Interviewer: The target is the sensory transduction protein regX3 from Parabacteroides goldsteinii, possibly just one domain of it: MEDTPNVELVYENLKMSVGNKKVLLNGEEIPFTKKEFEILRLFLENKNRVFTREEMLTRVWSDEVIVLDRTIDVNITRLRKKIGEYGKNIVTRLGYGYCFEG

The starting design is an 82-residue minibinder: HLISEERVIEATKIILKLYVKDAKKLGEKAEKFGEDLYKAYLKGDYERMVELMVDFMEKNKVSYDALLKFVLSFFKWLEENQ

This is the structural model for those sequences.
């Protein structure tokens, strides 16, 4: 069994436990799908970096053969809603992609 | 070449019926949803359309799988009928 490091990614009251696959908002665990978790991890590891949809497909959907751009948009929309006030930090850069600003 | 409001509402109801359990019970909610999608379509506001779809499905306790199938089918229909 591979040893998973116990890494926490923290932005104010939004916390990710990478090893435990948990996300806490204001101390409360919020259920995440695998893709939502991976997107938030990507964003918190790379704050203020714009990711194109192609980059997100490569980094998050690498395990799937065919994924449409709208799949990404659905997951971003759902992720924004799940992280409460921090949804405003996920910014659409029209024509370029998405960024976690903060 | 614009798609009419009536066609958008009809497509909304048909695609809901394909993927959403007990879609007929949505009644007037489904029609209002289609009207809102049409308004966003006229503005070319695709991000707003996805927001409306997510909000509607979550409000009506529709599964993620059904939500995604609806979104993909609706945009495919839209592209094919313009």
């Amino acid at each position: 069994m591979e040893d998973t490091p116990n890494v926490e990614l923290v932005y104010e009251n939004l916390k990710m436990s990478v090893g435990n696959k948990k996300v806490l908002l204001n101390g409360e665990e919020i259920p995440f799908t695998k893709k939502e978790f991976e997107i938030l991890r990507l964003f918190l590891e790379n704050k203020n970096r714009v990711f194109t949809r192609e980059e997100m497909l490569t980094r998050v959907w690498s395990d799937e053969v065919i994924v449409l751009d709208r799949t990404i948009d659905v997951n971003i929309t759902r992720l924004r809603k799940k992280i409460g006030e921090y949804g405003k930090n996920i910014v659409t850069r029209l024509g370029y992609g998405y960024c976690f600003e903060g | 070449h614009l798609i009419s409001e009536e066609r958008v509402i009809e497509a909304t109801k048909i695609i809901l019926k394909l993927y959403v359990k007990d879609a007929k019970k949505l009644g007037e909610k489904a029609e209002k949803f289609g009207e809102d999608l049409y308004k966003a379509y006229l503005k070319g506001d695709y991000e707003r359309m996805v927001e409306l779809m997510v909000d509607f499905m979550e409000k009506n306790k529709v599964s993620y799988d059904a939500l995604l199938k609806f979104v993909l089918s609706f945009f495919k229909w839209l592209e094919e009928n313009q």

How does it sit?

Designer: All the structures here, and every gain, loss or tie, are computed estimates rather than measurements. The binder lays its third and fourth helices against a target helix and the loop before it. On helix 3, Glu47, Asp55 and Glu58 form salt bridges with the target's Arg80, Lys81 and Arg78, while Val50 and Val54 rest on its Asp73, Val74 and Thr77. Helix 4 offers mostly hydrophobic side chains to the target's stretch from Leu68 to Arg78. Each change is made to the running best, initially this design, and compared with it.

Interviewer: The binder's Tyr64, on helix 4, hydrogen-bonds to the target's Asn75 and lies against Arg78. What does p.Tyr64Met do?

Designer: Predicted affinity decreases. Methionine touches the target's Val74 and Arg78, but the bond to Asn75 is gone, and flexible packing seems not to replace it.

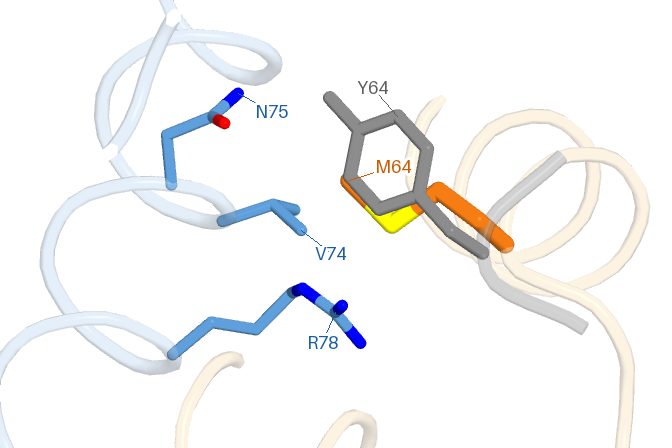
The binder's p.Tyr64Met change, with the old side chain gray, the new one orange, and target residues Val74, Asn75 and Arg78 blue. Only one of the repeated predictions is pictured each time, with dashes for its possible hydrogen bonds; a bond that most other predictions lack is treated as absent in the text.

Interviewer: And p.Leu78Ile, at a helix 4 position with no lasting target contact?

Designer: It ranks about the same and is not kept. Isoleucine makes no steady contact either, so the interface probably notices little difference.

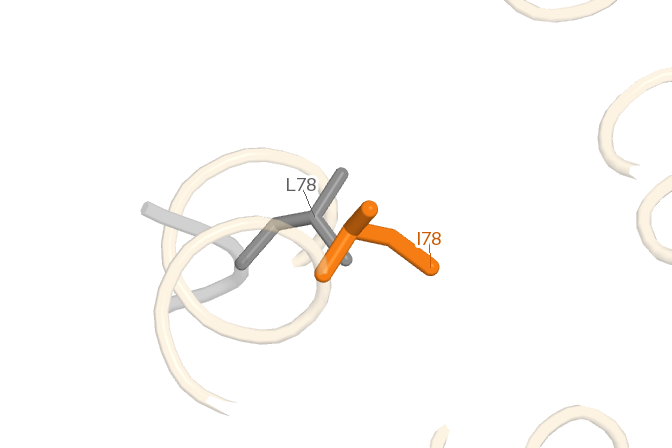
The binder's p.Leu78Ile change, with no target residue near enough to draw.

Interviewer: What if p.Tyr64Thr replaces the tyrosine that meets Asn75 and Arg78?

Designer: The variant is predicted to bind more weakly. Threonine touches and hydrogen-bonds to the target's Arg78, but its hydroxyl apparently sits on too short a side chain to reach Asn75.

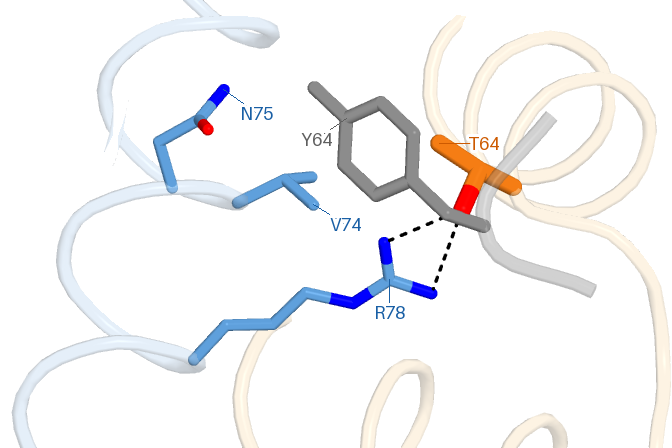
The p.Tyr64Thr change beside target Val74, Asn75 and Arg78.

Interviewer: On helix 3, the binder's Glu58 pairs with the target's Arg78 and Lys81. How does p.Glu58Pro fare?

Designer: It is strongly disfavored by the calculation, with no reliable bound arrangement. Proline removes the charge and lacks the backbone NH that a helix uses for hydrogen bonding, so either could be responsible.

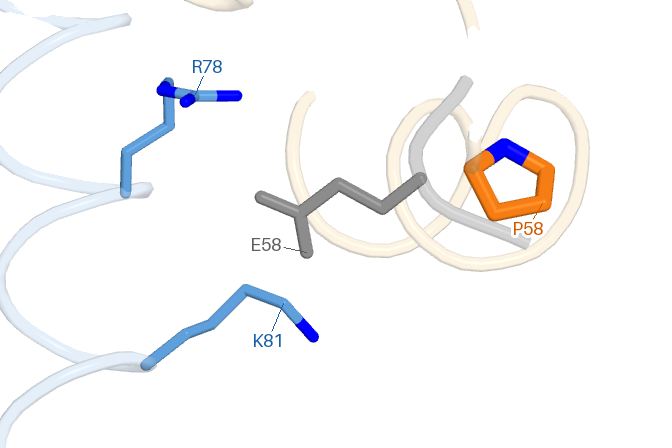
The p.Glu58Pro variant laid onto the earlier design's pose, with target Arg78 and Lys81.

Interviewer: The binder's Glu51, on the same helix, only grazes the target's Thr77. What about p.Glu51Asp?

Designer: That ranks worse. Aspartate gains a salt bridge to the target's Lys81, but the binder's Val50 loses touch with Asp73. The exchange may be a poor one, though the contacts don't settle it.

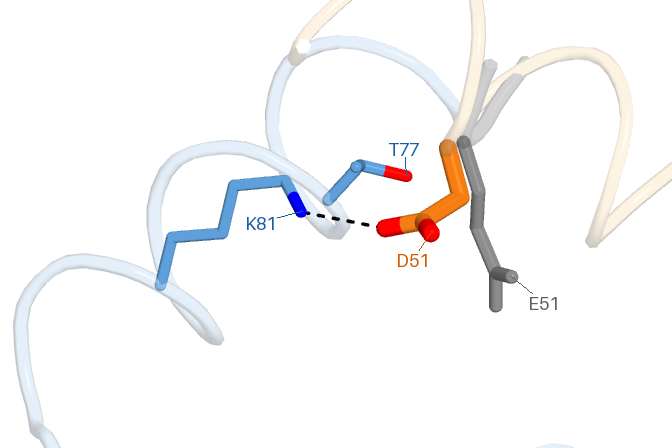
The p.Glu51Asp change with target Thr77 and Lys81.

Interviewer: Then p.Phe75Asn, where the binder's helix 4 phenylalanine leans on the target's Arg70?

Designer: Predicted affinity decreases sharply, and the complex can't be placed with confidence. An aromatic ring gives arginine a broad surface to lie on, which a small amide presumably cannot supply.

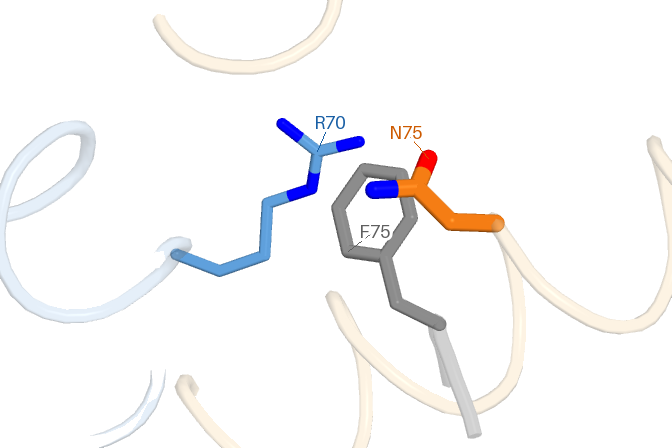
The p.Phe75Asn change with target Arg70.

Interviewer: Take p.Tyr64Lys, again replacing the binder's contact with Asn75 and Arg78.

Designer: It ranks far worse and yields no trustworthy pose. Besides removing the ring, it would put a positive charge near the target's Arg78, which may be why it does worse than the neutral replacements.

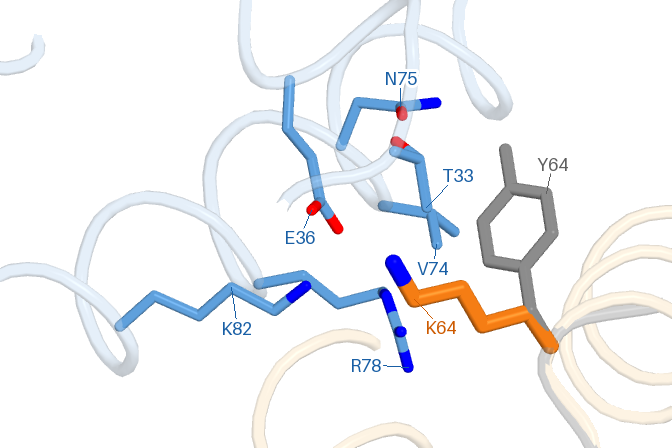
The p.Tyr64Lys variant laid onto the earlier design's pose, with target Thr33, Glu36, Val74, Asn75, Arg78 and Lys82.

Interviewer: The binder's Leu67, on helix 4, sits against the target's Val74. What happens with p.Leu67Tyr?

Designer: The variant is predicted to bind much more weakly, and its placement is uncertain. Leucine against valine is a compact hydrophobic fit, and a rigid, larger ring probably crowds it.

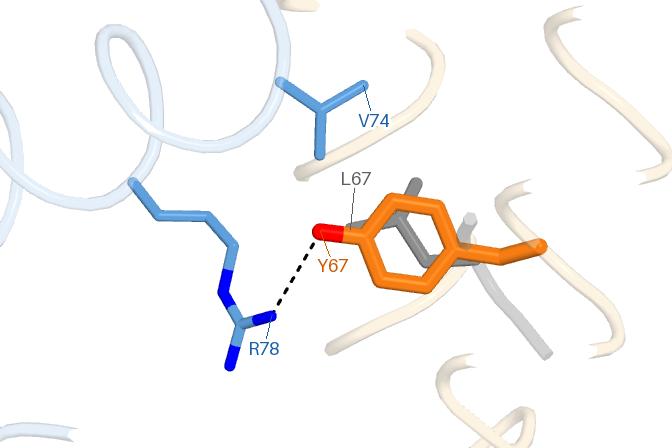
The p.Leu67Tyr change with target Val74 and Arg78.

Interviewer: And p.Asp55Trp, at the helix 3 aspartate that pairs with the target's Lys81?

Designer: The calculation disfavors it. Tryptophan hardly meets Lys81. The binder's Glu51 and Val71 pick up contacts with the target's Thr77 and Arg70, respectively, but these seem not to repay the lost salt bridge.

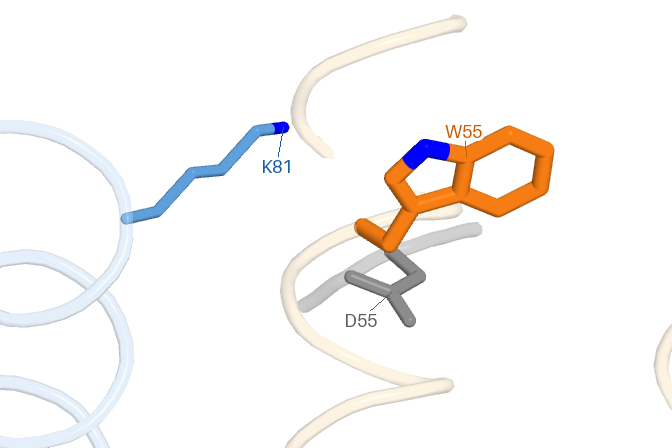
The p.Asp55Trp change with target Lys81.

Interviewer: The binder's Val50 rests on the target's Asp73 and Val74. What does p.Val50Glu give?

Designer: A large decrease in predicted affinity, with no dependable pose. A carboxylate here would plausibly be repelled by Asp73 and poorly solvated against Val74.

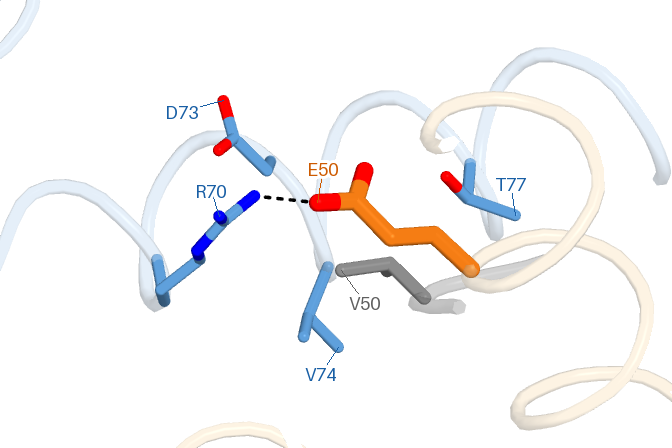
The p.Val50Glu change with target Arg70, Asp73, Val74 and Thr77.

Interviewer: Now p.Lys24Glu together with p.Leu72Asn. The binder's Lys24 is in a loop with no steady target contact, and its Leu72, on helix 4, touches the target's Leu68.

Designer: This variant ranks better and becomes the running best, carrying both changes. Asn72 still touches the target's Leu68, adds contact with Arg70, and hydrogen-bonds to the backbone of Asp69 and Arg70. The binder's Val71 also meets Arg70, while Glu24 stays clear. An amide gripping exposed loop backbone is a plausible explanation, but this pair can't apportion the credit.

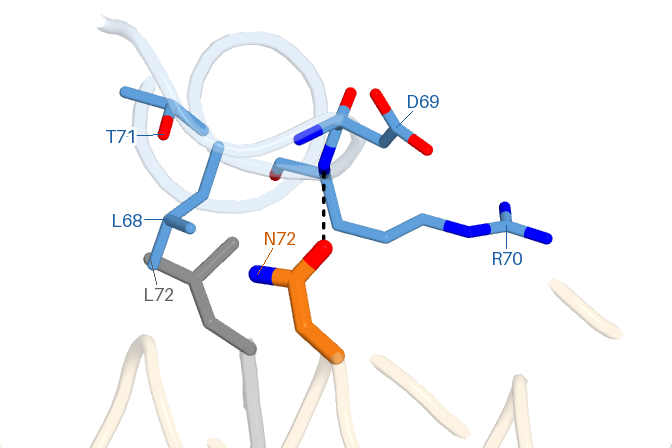
The p.Leu72Asn change with target Leu68, Asp69, Arg70 and Thr71.

Interviewer: What about p.Glu58Gln with p.Asn72Thr? They replace the binder's bridge to Arg78 and Lys81 and its hold on that loop.

Designer: Together they are heavily disfavored. Gln58 only brushes the target's Arg78 and Lys81, and Thr72 scarcely reaches its Leu68 and Arg70. The salt bridges and backbone bonds vanish together, so either loss could matter.

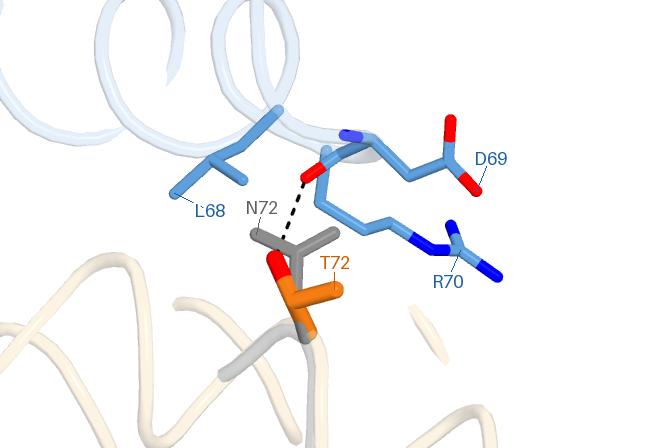
The p.Asn72Thr change with target Leu68, Asp69 and Arg70.

Interviewer: In the running best, the binder's Val50 touches just the target's Val74. How does p.Val50Tyr do?

Designer: It is predicted to bind more tightly and is carried forward. Tyrosine spreads over the target's Arg70, Asp73, Val74 and Thr77 and hydrogen-bonds to Arg70, which also gains a salt bridge from the binder's Glu79. The binder's Asn72 shifts toward Asp69, giving up the target's Leu68 and its backbone bond to Arg70. The ring likely covers surface that valine leaves open, without glutamate's charge.

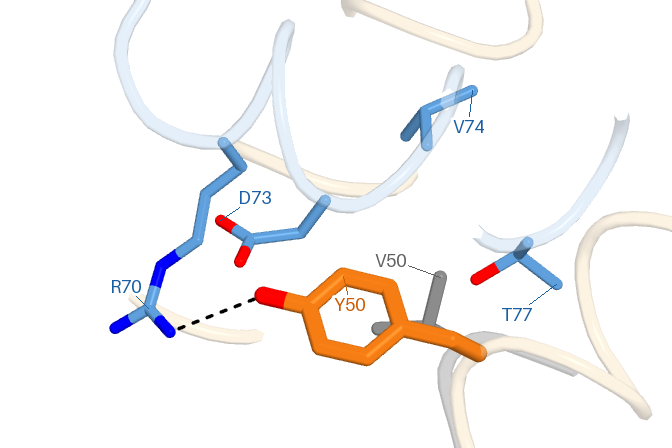
The p.Val50Tyr change with target Arg70, Asp73, Val74 and Thr77.

Interviewer: The binder's Asn72 now bonds to the backbone of Asp69 and nestles against it and Arg70. What of p.Asn72Ile?

Designer: It ranks much worse. Isoleucine touches only the target's Leu68, and the binder's Tyr50 no longer lies against Arg70. Without a side chain able to hydrogen-bond, the hold on the loop seems to slacken.

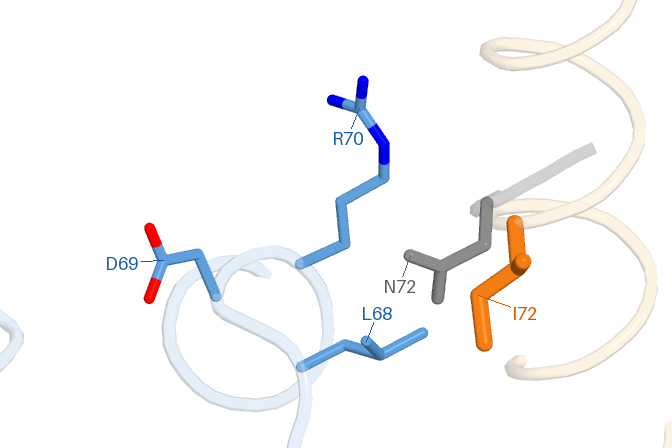
The p.Asn72Ile change with target Leu68, Asp69 and Arg70.

Interviewer: Consider p.Leu18Ile with p.Leu68Val. The binder's Leu18, on helix 1, has no regular target contact, and its Leu68, on helix 4, meets the target's Thr71 and Val74.

Designer: Predicted affinity is essentially unchanged, and neither is kept. Ile18 stays off the interface. Val68 retains both contacts and adds the target's own Leu68, while the binder's Asn72 regains its earlier loop contacts. A smaller hydrophobic residue appears adequate here.

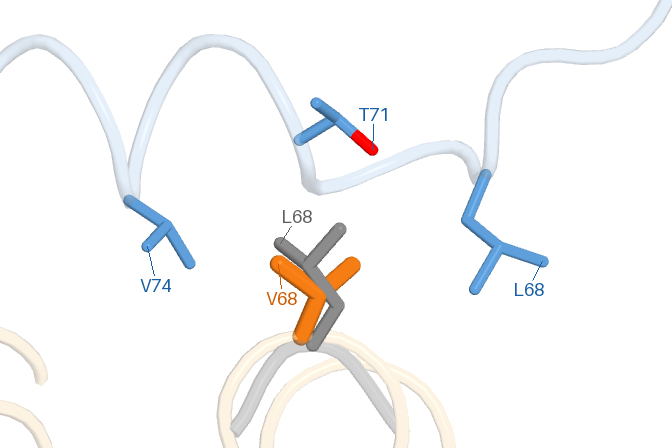
The binder's p.Leu68Val change with target Leu68, Thr71 and Val74.

Interviewer: On helix 3, the binder's Glu47 forms a salt bridge with the target's Arg80 and a hydrogen bond with Thr92. And p.Glu47Asp?

Designer: The calculation favors it, making it the running best. Aspartate keeps both interactions, and the binder's Asn72 recovers its bond to the Arg70 backbone while losing side-on contact with Asp69. That bond also returns in the previous, neutral variant, so the contacts don't readily explain the gain. Perhaps a shorter side chain gives up less freedom on binding.

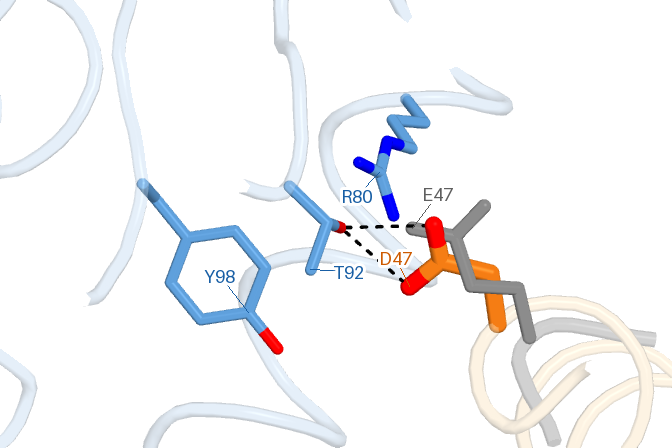
The p.Glu47Asp change with target Arg80, Thr92 and Tyr98.

Interviewer: What about p.Glu58Lys plus p.Glu79Ala? The binder's Glu58 now pairs with the target's Lys81, and Glu79, on helix 4, with Arg70.

Designer: Predicted affinity decreases steeply, and no convincing pose emerges. Both bridging acids are removed, and the new lysine would face positive charges. Their separate costs are unknown.

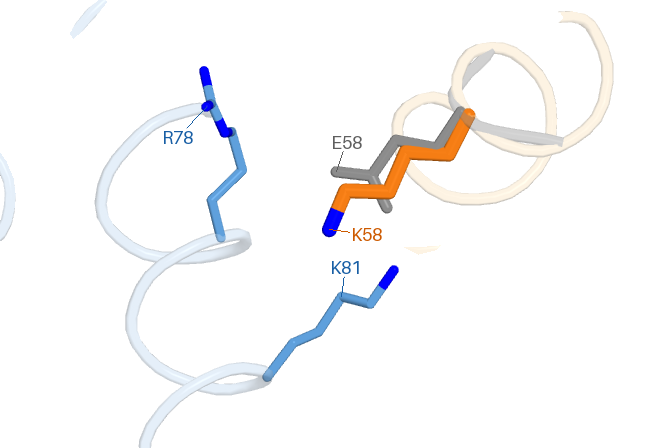
The variant carrying p.Glu58Lys laid onto the earlier design's pose, with target Arg78 and Lys81.

Interviewer: And p.Asn72Leu, restoring the original residue? Asparagine currently touches the target's Leu68 and Arg70 and bonds to the backbone of Asp69 and Arg70.

Designer: The variant is predicted to bind far more weakly, with no secure placement. Leucine is tolerated in the starting design, but this later interface seems to depend on the amide's backbone bonds. Since only position 72 changes, this supports a real role for asparagine in the model.

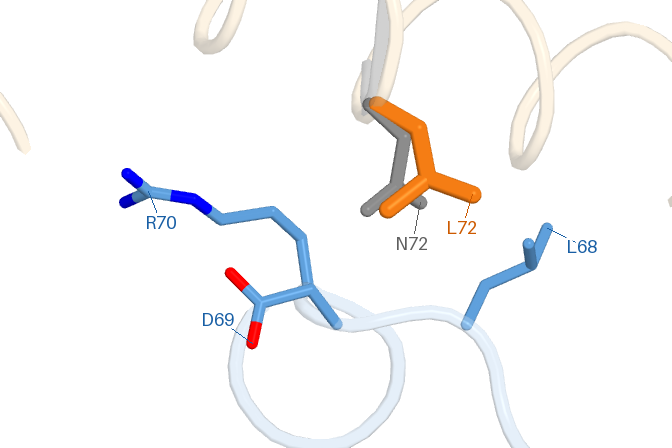
The p.Asn72Leu variant laid onto the earlier design's pose, with target Leu68, Asp69 and Arg70.

Interviewer: Which design is best overall?

Designer: The one carrying p.Lys24Glu, p.Glu47Asp, p.Val50Tyr and p.Leu72Asn. It ranks far better than the start, and its interface is predicted with confidence. Its sequence is: HLISEERVIEATKIILKLYVKDAEKLGEKAEKFGEDLYKAYLKGDYDRMYELMVDFMEKNKVSYDALLKFVNSFFKWLEENQ

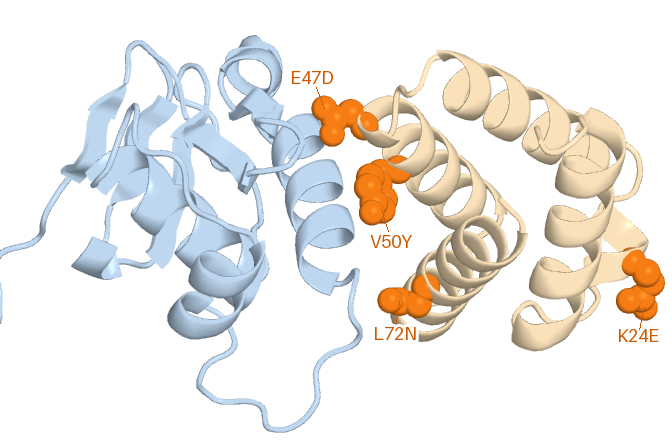
The whole final complex, with the target pale blue, the binder pale orange, and side chains differing from the start as orange spheres.

Interviewer: What does this target want from a binder?

Designer: The predictions favor acids facing its positive charges: the binder's Asp47 at Arg80 and Thr92, and Asp55 and Glu58 at Lys81. Glu79 pairs with Arg70, though its value is never isolated.

Between these, they favor compact hydrophobic residues, with the binder's Val54 against Thr77 and Arg78, and Leu67, Val71 and leucine or valine at 68 around Val74. Aromatics suit the arginines: the binder's Tyr50 and Phe75 on Arg70, and Tyr64 on Arg78 with a hydrogen bond to Asn75. At binder position 72, they favor asparagine bonding to the target's loop backbone.

They argue against positive charge near the target's Arg78 and Lys81, proline at binder position 58, an acid at 50, a bulky ring at 55 or 67, a small polar residue at 75, and a hydrophobic replacement for Asn72.